The target is the archaeal tRNA(fMet)-specific endonuclease VapC, a member of a family of ribonuclease toxins. Its site combines a largely nonpolar helical surface with flanking loops and several positively charged side chains.

Target sequence: MIESLDLLPAQSKVFIDTNIFLYDILGYTKFRTTCMAFLQKMEAHTYSAATSTQVLNEVIHKLILAEITKTYRLRNESDAMKLIKERPETISSLRQVWKSYAEIKEYPLVIYSIDEATLDMAADLSNRFGLLISDATHAAVMKAQGITNIATNDSDFERVNGIDIYKP

The starting design, an 82-residue minibinder: NEKLEKLRELFKKYKKDPSLKGEVESLEEEIKKDYVDEIELAVDEYFKENPDRPLTPEEREEVFEEVVYDMFWDFRIEALIN

Backbone model:
């Protein structure tokens, strides 16, 4: 099932995918208002919210690339990666990514670690439902914790039975 | 706007194919020309928010380029996230 993110019922258990955080933090015009409102409701304890260390890893990765791209007025993430390889001290000067990471950790949000058993389940889900391993890891965490609602813009989770998608 | 949607799709392809750089730049220039009045208005609004800071022609050009870069920032974010 796919519904609008603003229709997620109060007190729902919900897994928050990487792109929801990024749309808010990076100010993506199309979805920033919806994602910001959702995260504000989460901060107000409206939901039983969860994510994973894999999601935060992905968030940090993309925020580093975004801050480098913006700071040096680069065209794309490939240029940012090349600059980091040539001048790794550019990461040491970043400020906004670490502020954002600290802010995410202040949310009333359960952050699940990914262990070998979770990765084994993710590999099975990846093979069974045709998911890339990162998405399959999110699905594995959800199944392990009895979470059926995901906040995401990624419709690939429709392939997994029992997942309800709330999109921005 | 048809050109904005074309640029959005081109940015997605450019993510995987660096050879499209010239096409991206060409389309950005076309859109910049189409939106020159809106860009100049945004530059003027920037100065209204900072009225105690008279700018040289060089400083005005820097603000112009920042407004242009920001105009396409959304497409870069979309490509980065997706």
């Amino acid at each position: 099932m796919i519904e609008s993110l603003d229709l997620l019922p109060a007190q729902s258990k919900v897994f928050i995918d990487t792109n929801i955080f990024l749309y808010d933090i990076l100010g993506y015009t199309k979805f920033r208002t919806t994602c910001m409102a959702f995260l504000q409701k989460m901060e107000a304890h409206t939901y039983s919210a969860a994510t994973s260390t894999q999601v935060l890893n992905e968030v940090i990765h993309k925020l580093i690339l975004a801050e480098i791209t913006k700071t040096y007025r680069l065209r794309n993430e490939s240029d940012a990666m090349k600059l980091i390889k040539e001048r790794p001290e550019t990461i040491s000067s970043l400020r906004q990514v670490w502020k954002s990471y600290a802010e995410i950790k202040e949310y009333p949000l359960v952050i699940y670690s990914i262990d070998e058993a979770t990765l084994d389940m993710a590999a099975d889900l990846s093979n069974r439902f045709g998911l890339l391993i990162s998405d399959a890891t999110h699905a594995a965490v959800m199944k392990a914790q009895g979470i059926t609602n995901i906040a995401t813009n990624d419709s690939d989770f429709e392939r997994v039975n029992g997942i309800d998608i709330y999109k921005p | 706007n048809e050109k904005l949607e074309k640029l959005r799709e081109l940015f997605k392809k450019y993510k995987k194919d660096p050879s499209l750089k010239g096409e991206v730049e060409s389309l950005e220039e076309e859109i910049k020309k189409d939106y020159v009045d809106e860009i100049e208005l945004a530059v003027d609004e920037y100065f209204k928010e900072n009225p105690d800071r008279p700018l040289t022609p060089e400083e005005r050009e820097e603000v112009f380029e920042e407004v242009v870069y920001d105009m396409f920032w959304d497409f870069r974010i979309e490509a980065l996230i997706n």

The binder's third helix lies across the site, reaching from target K70, R73 and R75 to the patch formed by target L22, Y23, L26 and Y28. All structures and binding effects described here come from computation, and none is an experimental result.

## Candidate 1: W73D and D74W

Two binder neighbours exchange side chains. W73 rests against target A66, T69 and K70, while D74 contacts target Y28 and hydrogen-bonds to T29. Computed binding goes down sharply, and the binder cannot be placed reliably. The exchange probably puts charge where a broad ring fits and bulk where a small hydrogen-bond acceptor fits, though the effects cannot be separated.

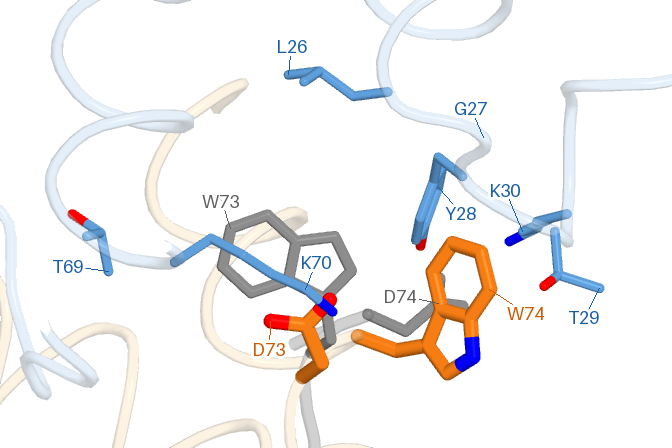
Binder replacements W73D and D74W near target Y28, T29, T69 and K70, with old side chains in gray, new ones in orange and target residues in blue. Throughout, dashed lines are the polar contacts of just the one model drawn; the description keeps to bonds found in a majority of the models.

## Candidate 2: Y69E and W73F

Binder Y69 hydrogen-bonds to the backbone of target T69 and L74 and leans on K70 and R73; binder W73 covers target A66, T69 and K70. With both replaced, computed binding goes down and the pose becomes uncertain. Removing one ring and shrinking the other may leave too little surface against the target helix.

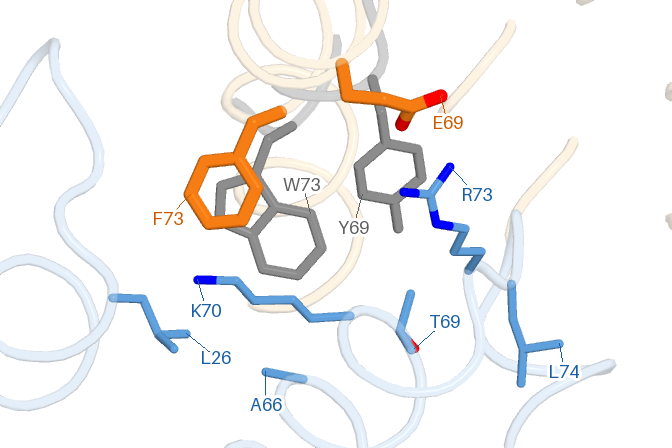
Y69E and W73F beside target A66, T69, K70, R73 and L74.

## Candidate 3: E66D and R76Y

Binder E66 forms a salt bridge with target R73, and binder R76 hydrogen-bonds to the backbone of target L74 and R75. Computed binding goes up, making this the best design so far. D66 keeps the salt bridge, while Y76 hydrogen-bonds to target T69 and lies against T69 and N76. A neutral ring plausibly suits this positive surface better than arginine, but the gain belongs to the pair.

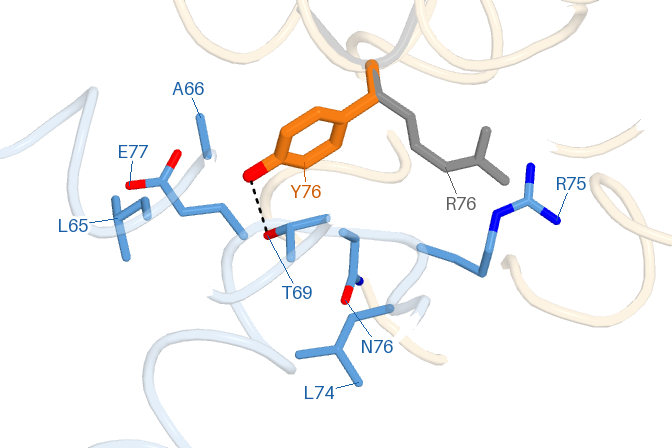
R76Y among target T69, L74, R75 and N76.

## Candidate 4: Y14L

Binder Y14, in the first helix, touches target R75 and N76 and makes a backbone hydrogen bond to N76. Computed binding is essentially unchanged, and the replacement is not kept. Leucine preserves the packing without the hydrogen bond, which suggests that the tyrosine is dispensable in this design.

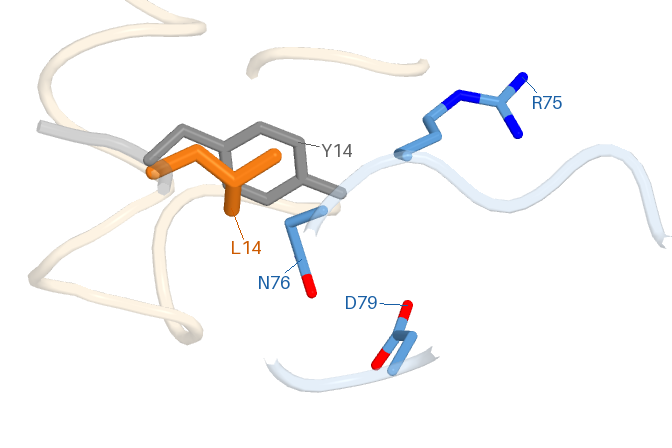
Y14L near target R75, N76 and D79.

## Candidate 5: Y69T

This replacement removes the binder tyrosine that touches target R73 and hydrogen-bonds to the backbone of target T69 and L74. The result is that computed binding goes down. Threonine only grazes target K70 and R73, and the hydrogen bonds disappear. Although it also has a hydroxyl, it is probably too short to reach that backbone.

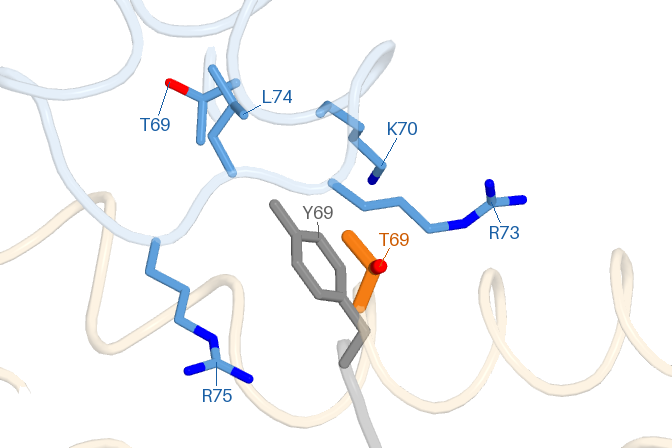
Y69T facing target T69, K70, R73 and L74.

## Candidate 6: E28D

Binder E28, in the second helix, forms a salt bridge with target R75. Shortening it by one carbon sends computed binding far down. D28 retains the bridge, but binder D70 loses its own with target K70, and binder W73 and I81 lose contact with target T69 and L26, respectively. The shorter side chain may pull the binder out of position, although the local contacts do not explain so large a drop.

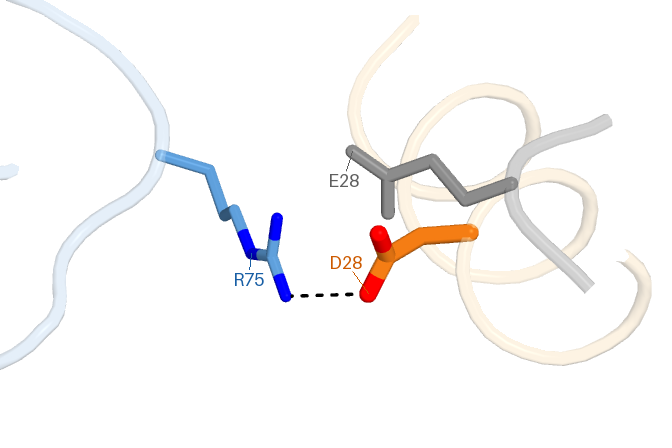
E28D beside target R75.

## Candidate 7: A79E

Binder A79 has no lasting contact with the target. With glutamate here, computed binding goes up, and this becomes the best design so far. E79 only brushes target E77. Elsewhere, binder E62 gains a salt bridge with target R73, and binder Y14 loses its hold on target R75 and N76. The benefit may be indirect, through a small shift in pose or added negative charge near a positive site.

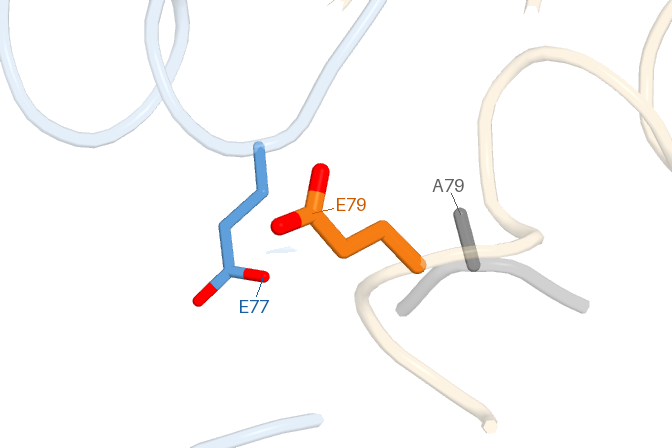
A79E near target E77.

## Candidate 8: D66E and Y76R

Binder D66, paired with target R73, and binder Y76, now lying against target R75, return to their starting identities. Computed binding goes down by a wide margin. E66 still bridges to target R73, but binder E62 no longer does. R76 hydrogen-bonds to the backbone of target L74 while bringing its charge close to target R75. That repulsion is a likely cause and agrees with candidate 3, though again both positions change together.

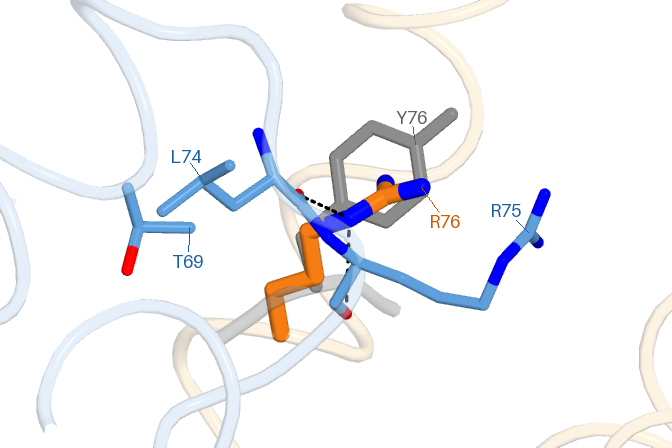
Y76R near target T69, L74 and R75.

## Candidate 9: L80E and I81M

Binder L80 nestles among target K62, L65, A66 and E77, and binder I81 among target L22, Y23, L26 and Y28. A large fall in computed binding follows, with no dependable pose. Glutamate would be costly to bury beside target L65 and E77, and flexible methionine may fit less snugly than isoleucine; either could contribute.

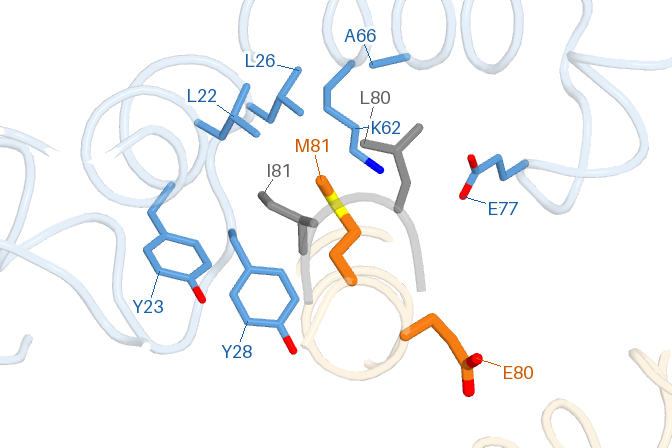
L80E and I81M, overlaid on the earlier design's pose, near target L22, Y23, L26, Y28, K62, A66 and E77.

## Candidate 10: W73L and L80N

Binder W73 covers target A66, T69 and K70 and now hydrogen-bonds to the backbone of target L26. Binder L80 occupies its niche beside target L65. Computed binding goes down steeply, and the binder's placement is again unresolved. Leucine lacks tryptophan's breadth and hydrogen-bond donor, and asparagine is polar, so two anchors are probably weakened at once.

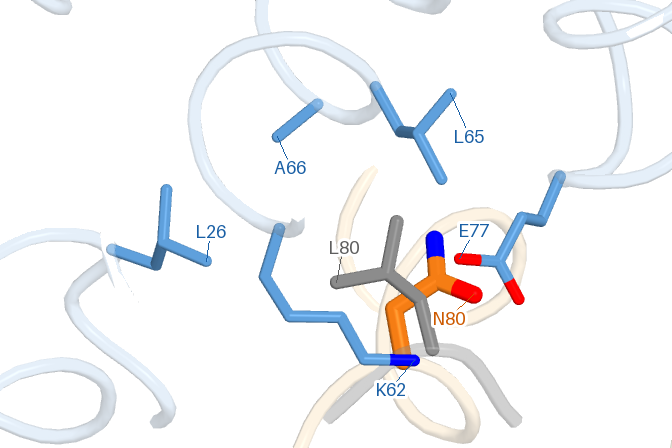
L80N among target L26, K62, L65, A66 and E77.

## Candidate 11: I77T

Binder I77 sits against the ring of target Y28. With threonine in its place, computed binding goes down. The new residue makes only glancing contact with target L26 and Y28, and binder L80 loses its packing against target K62. Threonine keeps isoleucine's branching but is smaller and more polar, so it likely covers this nonpolar patch less well.

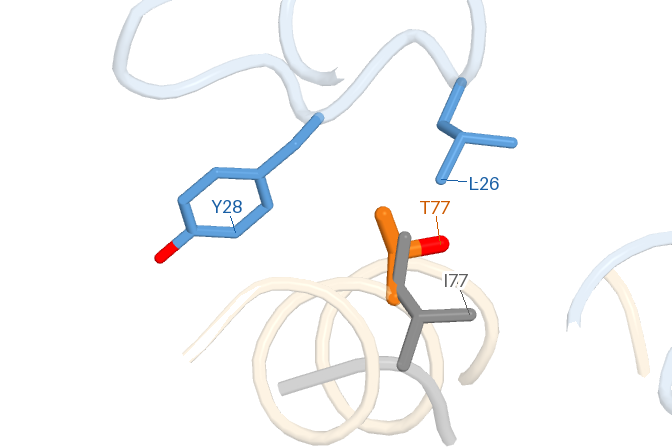
I77T beside target L26 and Y28.

## Candidate 12: F11L

Binder F11, in the first helix, makes only faint contact with target R75. Here computed binding goes up, and the candidate is the new best design so far. L11 settles against target R75 and binder Y14 gains a hydrogen bond to target D79, although binder E25 gives up its salt bridge with R75. Leucine may fit along the arginine's carbon chain more easily than a rigid ring.

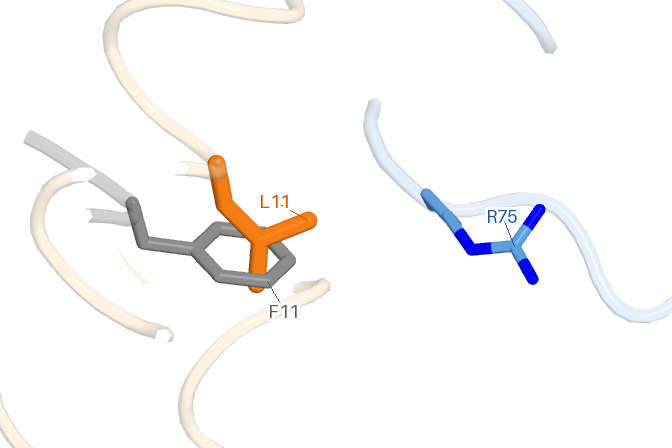
F11L next to target R75.

## Candidate 13: F75K

Binder F75 lies in the third helix and has no persistent target contact. Computed binding goes down heavily, leaving no trustworthy pose. Lost contacts cannot account for this. The phenylalanine may support the binder's own fold, or the added positive charge may be unwelcome near this site.

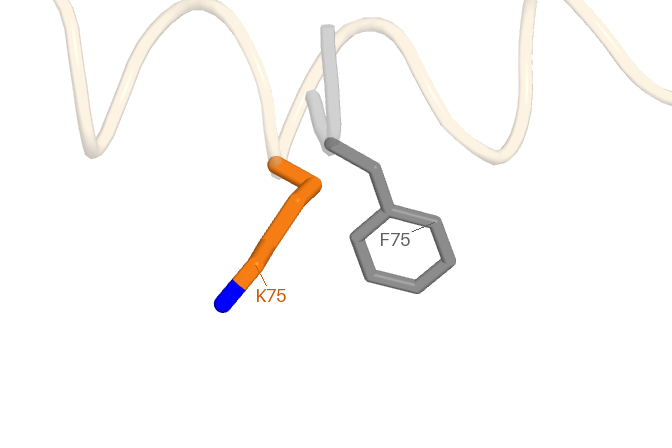
F75K, with no target residue close enough to be drawn.

## Candidate 14: E65L and E79N

Binder E65 just reaches target R73, and binder E79 is in marginal contact with target E77. Replacing both brings computed binding down a long way. L65 gains packing against target R73 and N79 makes no lasting contact, while binder I81 and N82 lose their contacts with target Y28. Removing two negative charges may cost more than the new packing returns, consistent with the earlier gain from A79E.

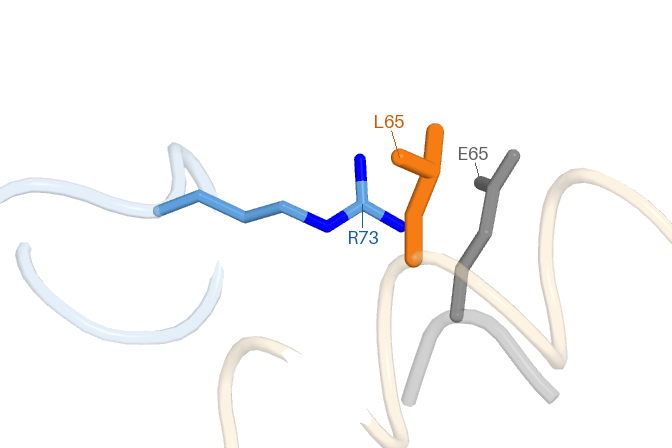
E65L beside target R73.

## Candidate 15: E25H and E28L

Binder E25 now only skims target R75, whereas binder E28 lies along it and forms a salt bridge. Computed binding goes down markedly, and no clear pose emerges. Neither new side chain offers the arginine a negative partner, which is the probable reason, though the shares of the two replacements are unknown.

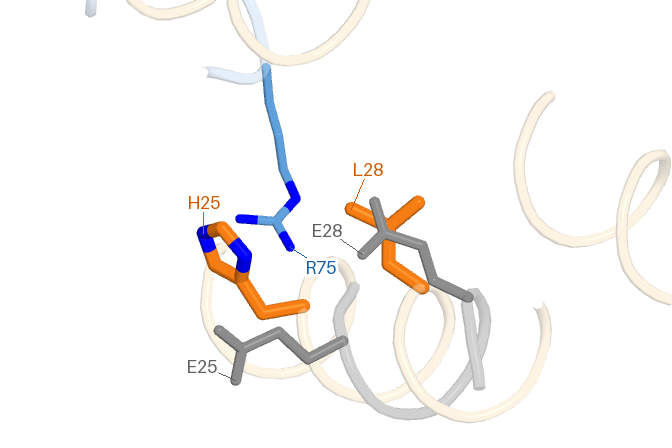
E25H and E28L, overlaid on the earlier design's pose, near target R75.

## Candidate 16: Y69E and D74S

Binder Y69 contacts target K70 and R73 and the backbone of T69 and L74; binder D74 touches target Y28 and hydrogen-bonds to T29. For this pair, computed binding goes down greatly and the binder has no well-defined position. Glutamate's charge does not appear to substitute for tyrosine's ring and reach, and serine may be too short to hold target T29.

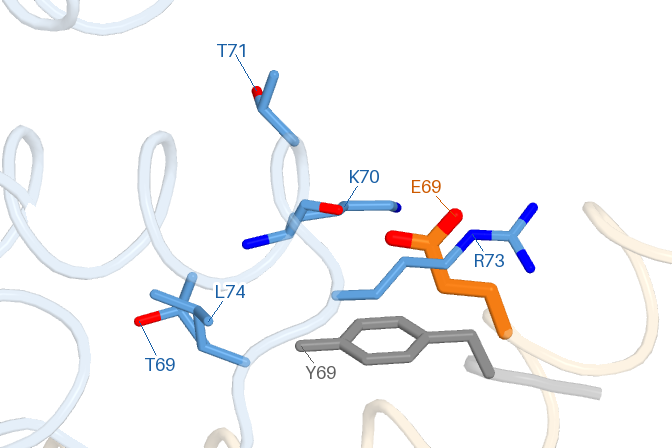
Y69E near target T69, K70, R73 and L74.

## Candidate 17: T56N and V68A

Binder T56 lies in a loop and binder V68 in the third helix, and neither is in regular contact with the target. Computed binding goes up, so both replacements are kept. The new residues also stay clear of the target, leaving the gain unexplained by contacts. Alanine favors helices and asparagine can cap them, so the effect may lie within the binder.

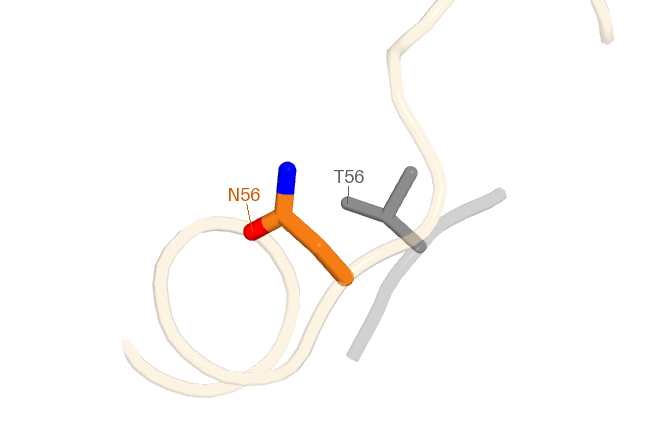
T56N, with no target residue near enough to be drawn.

## The resulting design

Candidate 17 is the best overall, carrying F11L, T56N, E66D, V68A, R76Y and A79E. Its computed binding is far above that of the start, and its interface is predicted with confidence.

Its sequence: NEKLEKLRELLKKYKKDPSLKGEVESLEEEIKKDYVDEIELAVDEYFKENPDRPLNPEEREEVFEDVAYDMFWDFYIEELIN

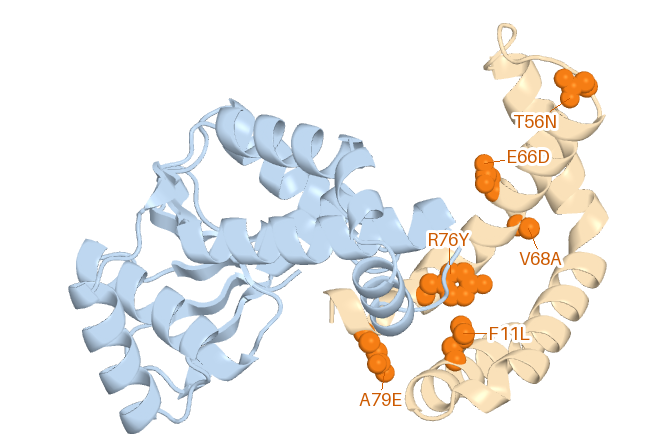
The final complex, with the target in pale blue, the binder in pale orange and side chains that differ from the start as orange spheres.

## What the target wants from a binder

The predictions favor a third helix with large aromatic residues at binder 69 and 73, against the target stretch from A66 to L74, and aspartate at binder 74 to hydrogen-bond with target T29. Nonpolar side chains at binder 77, 80 and 81 cover target L22, Y23, L26, Y28 and L65. Among these positions, only 69 and 77 are tested alone, so the case for the others rests on paired replacements.

Around the target's positive residues, the predictions favor acids: binder E62 and D66 for target R73, binder D70 for target K70, and the full length of binder E28 for target R75. Binder L11 and Y76 suit the flanks of that arginine, and binder 14 tolerates leucine as well as tyrosine. Glutamate at binder 79 and phenylalanine at binder 75 are also favored, despite little or no target contact.

The changes to avoid, according to the predictions, are shrinking the aromatic anchors, making the nonpolar end of the helix polar, shortening or removing the acid at binder 28, and placing positive charge at binder 75 or 76.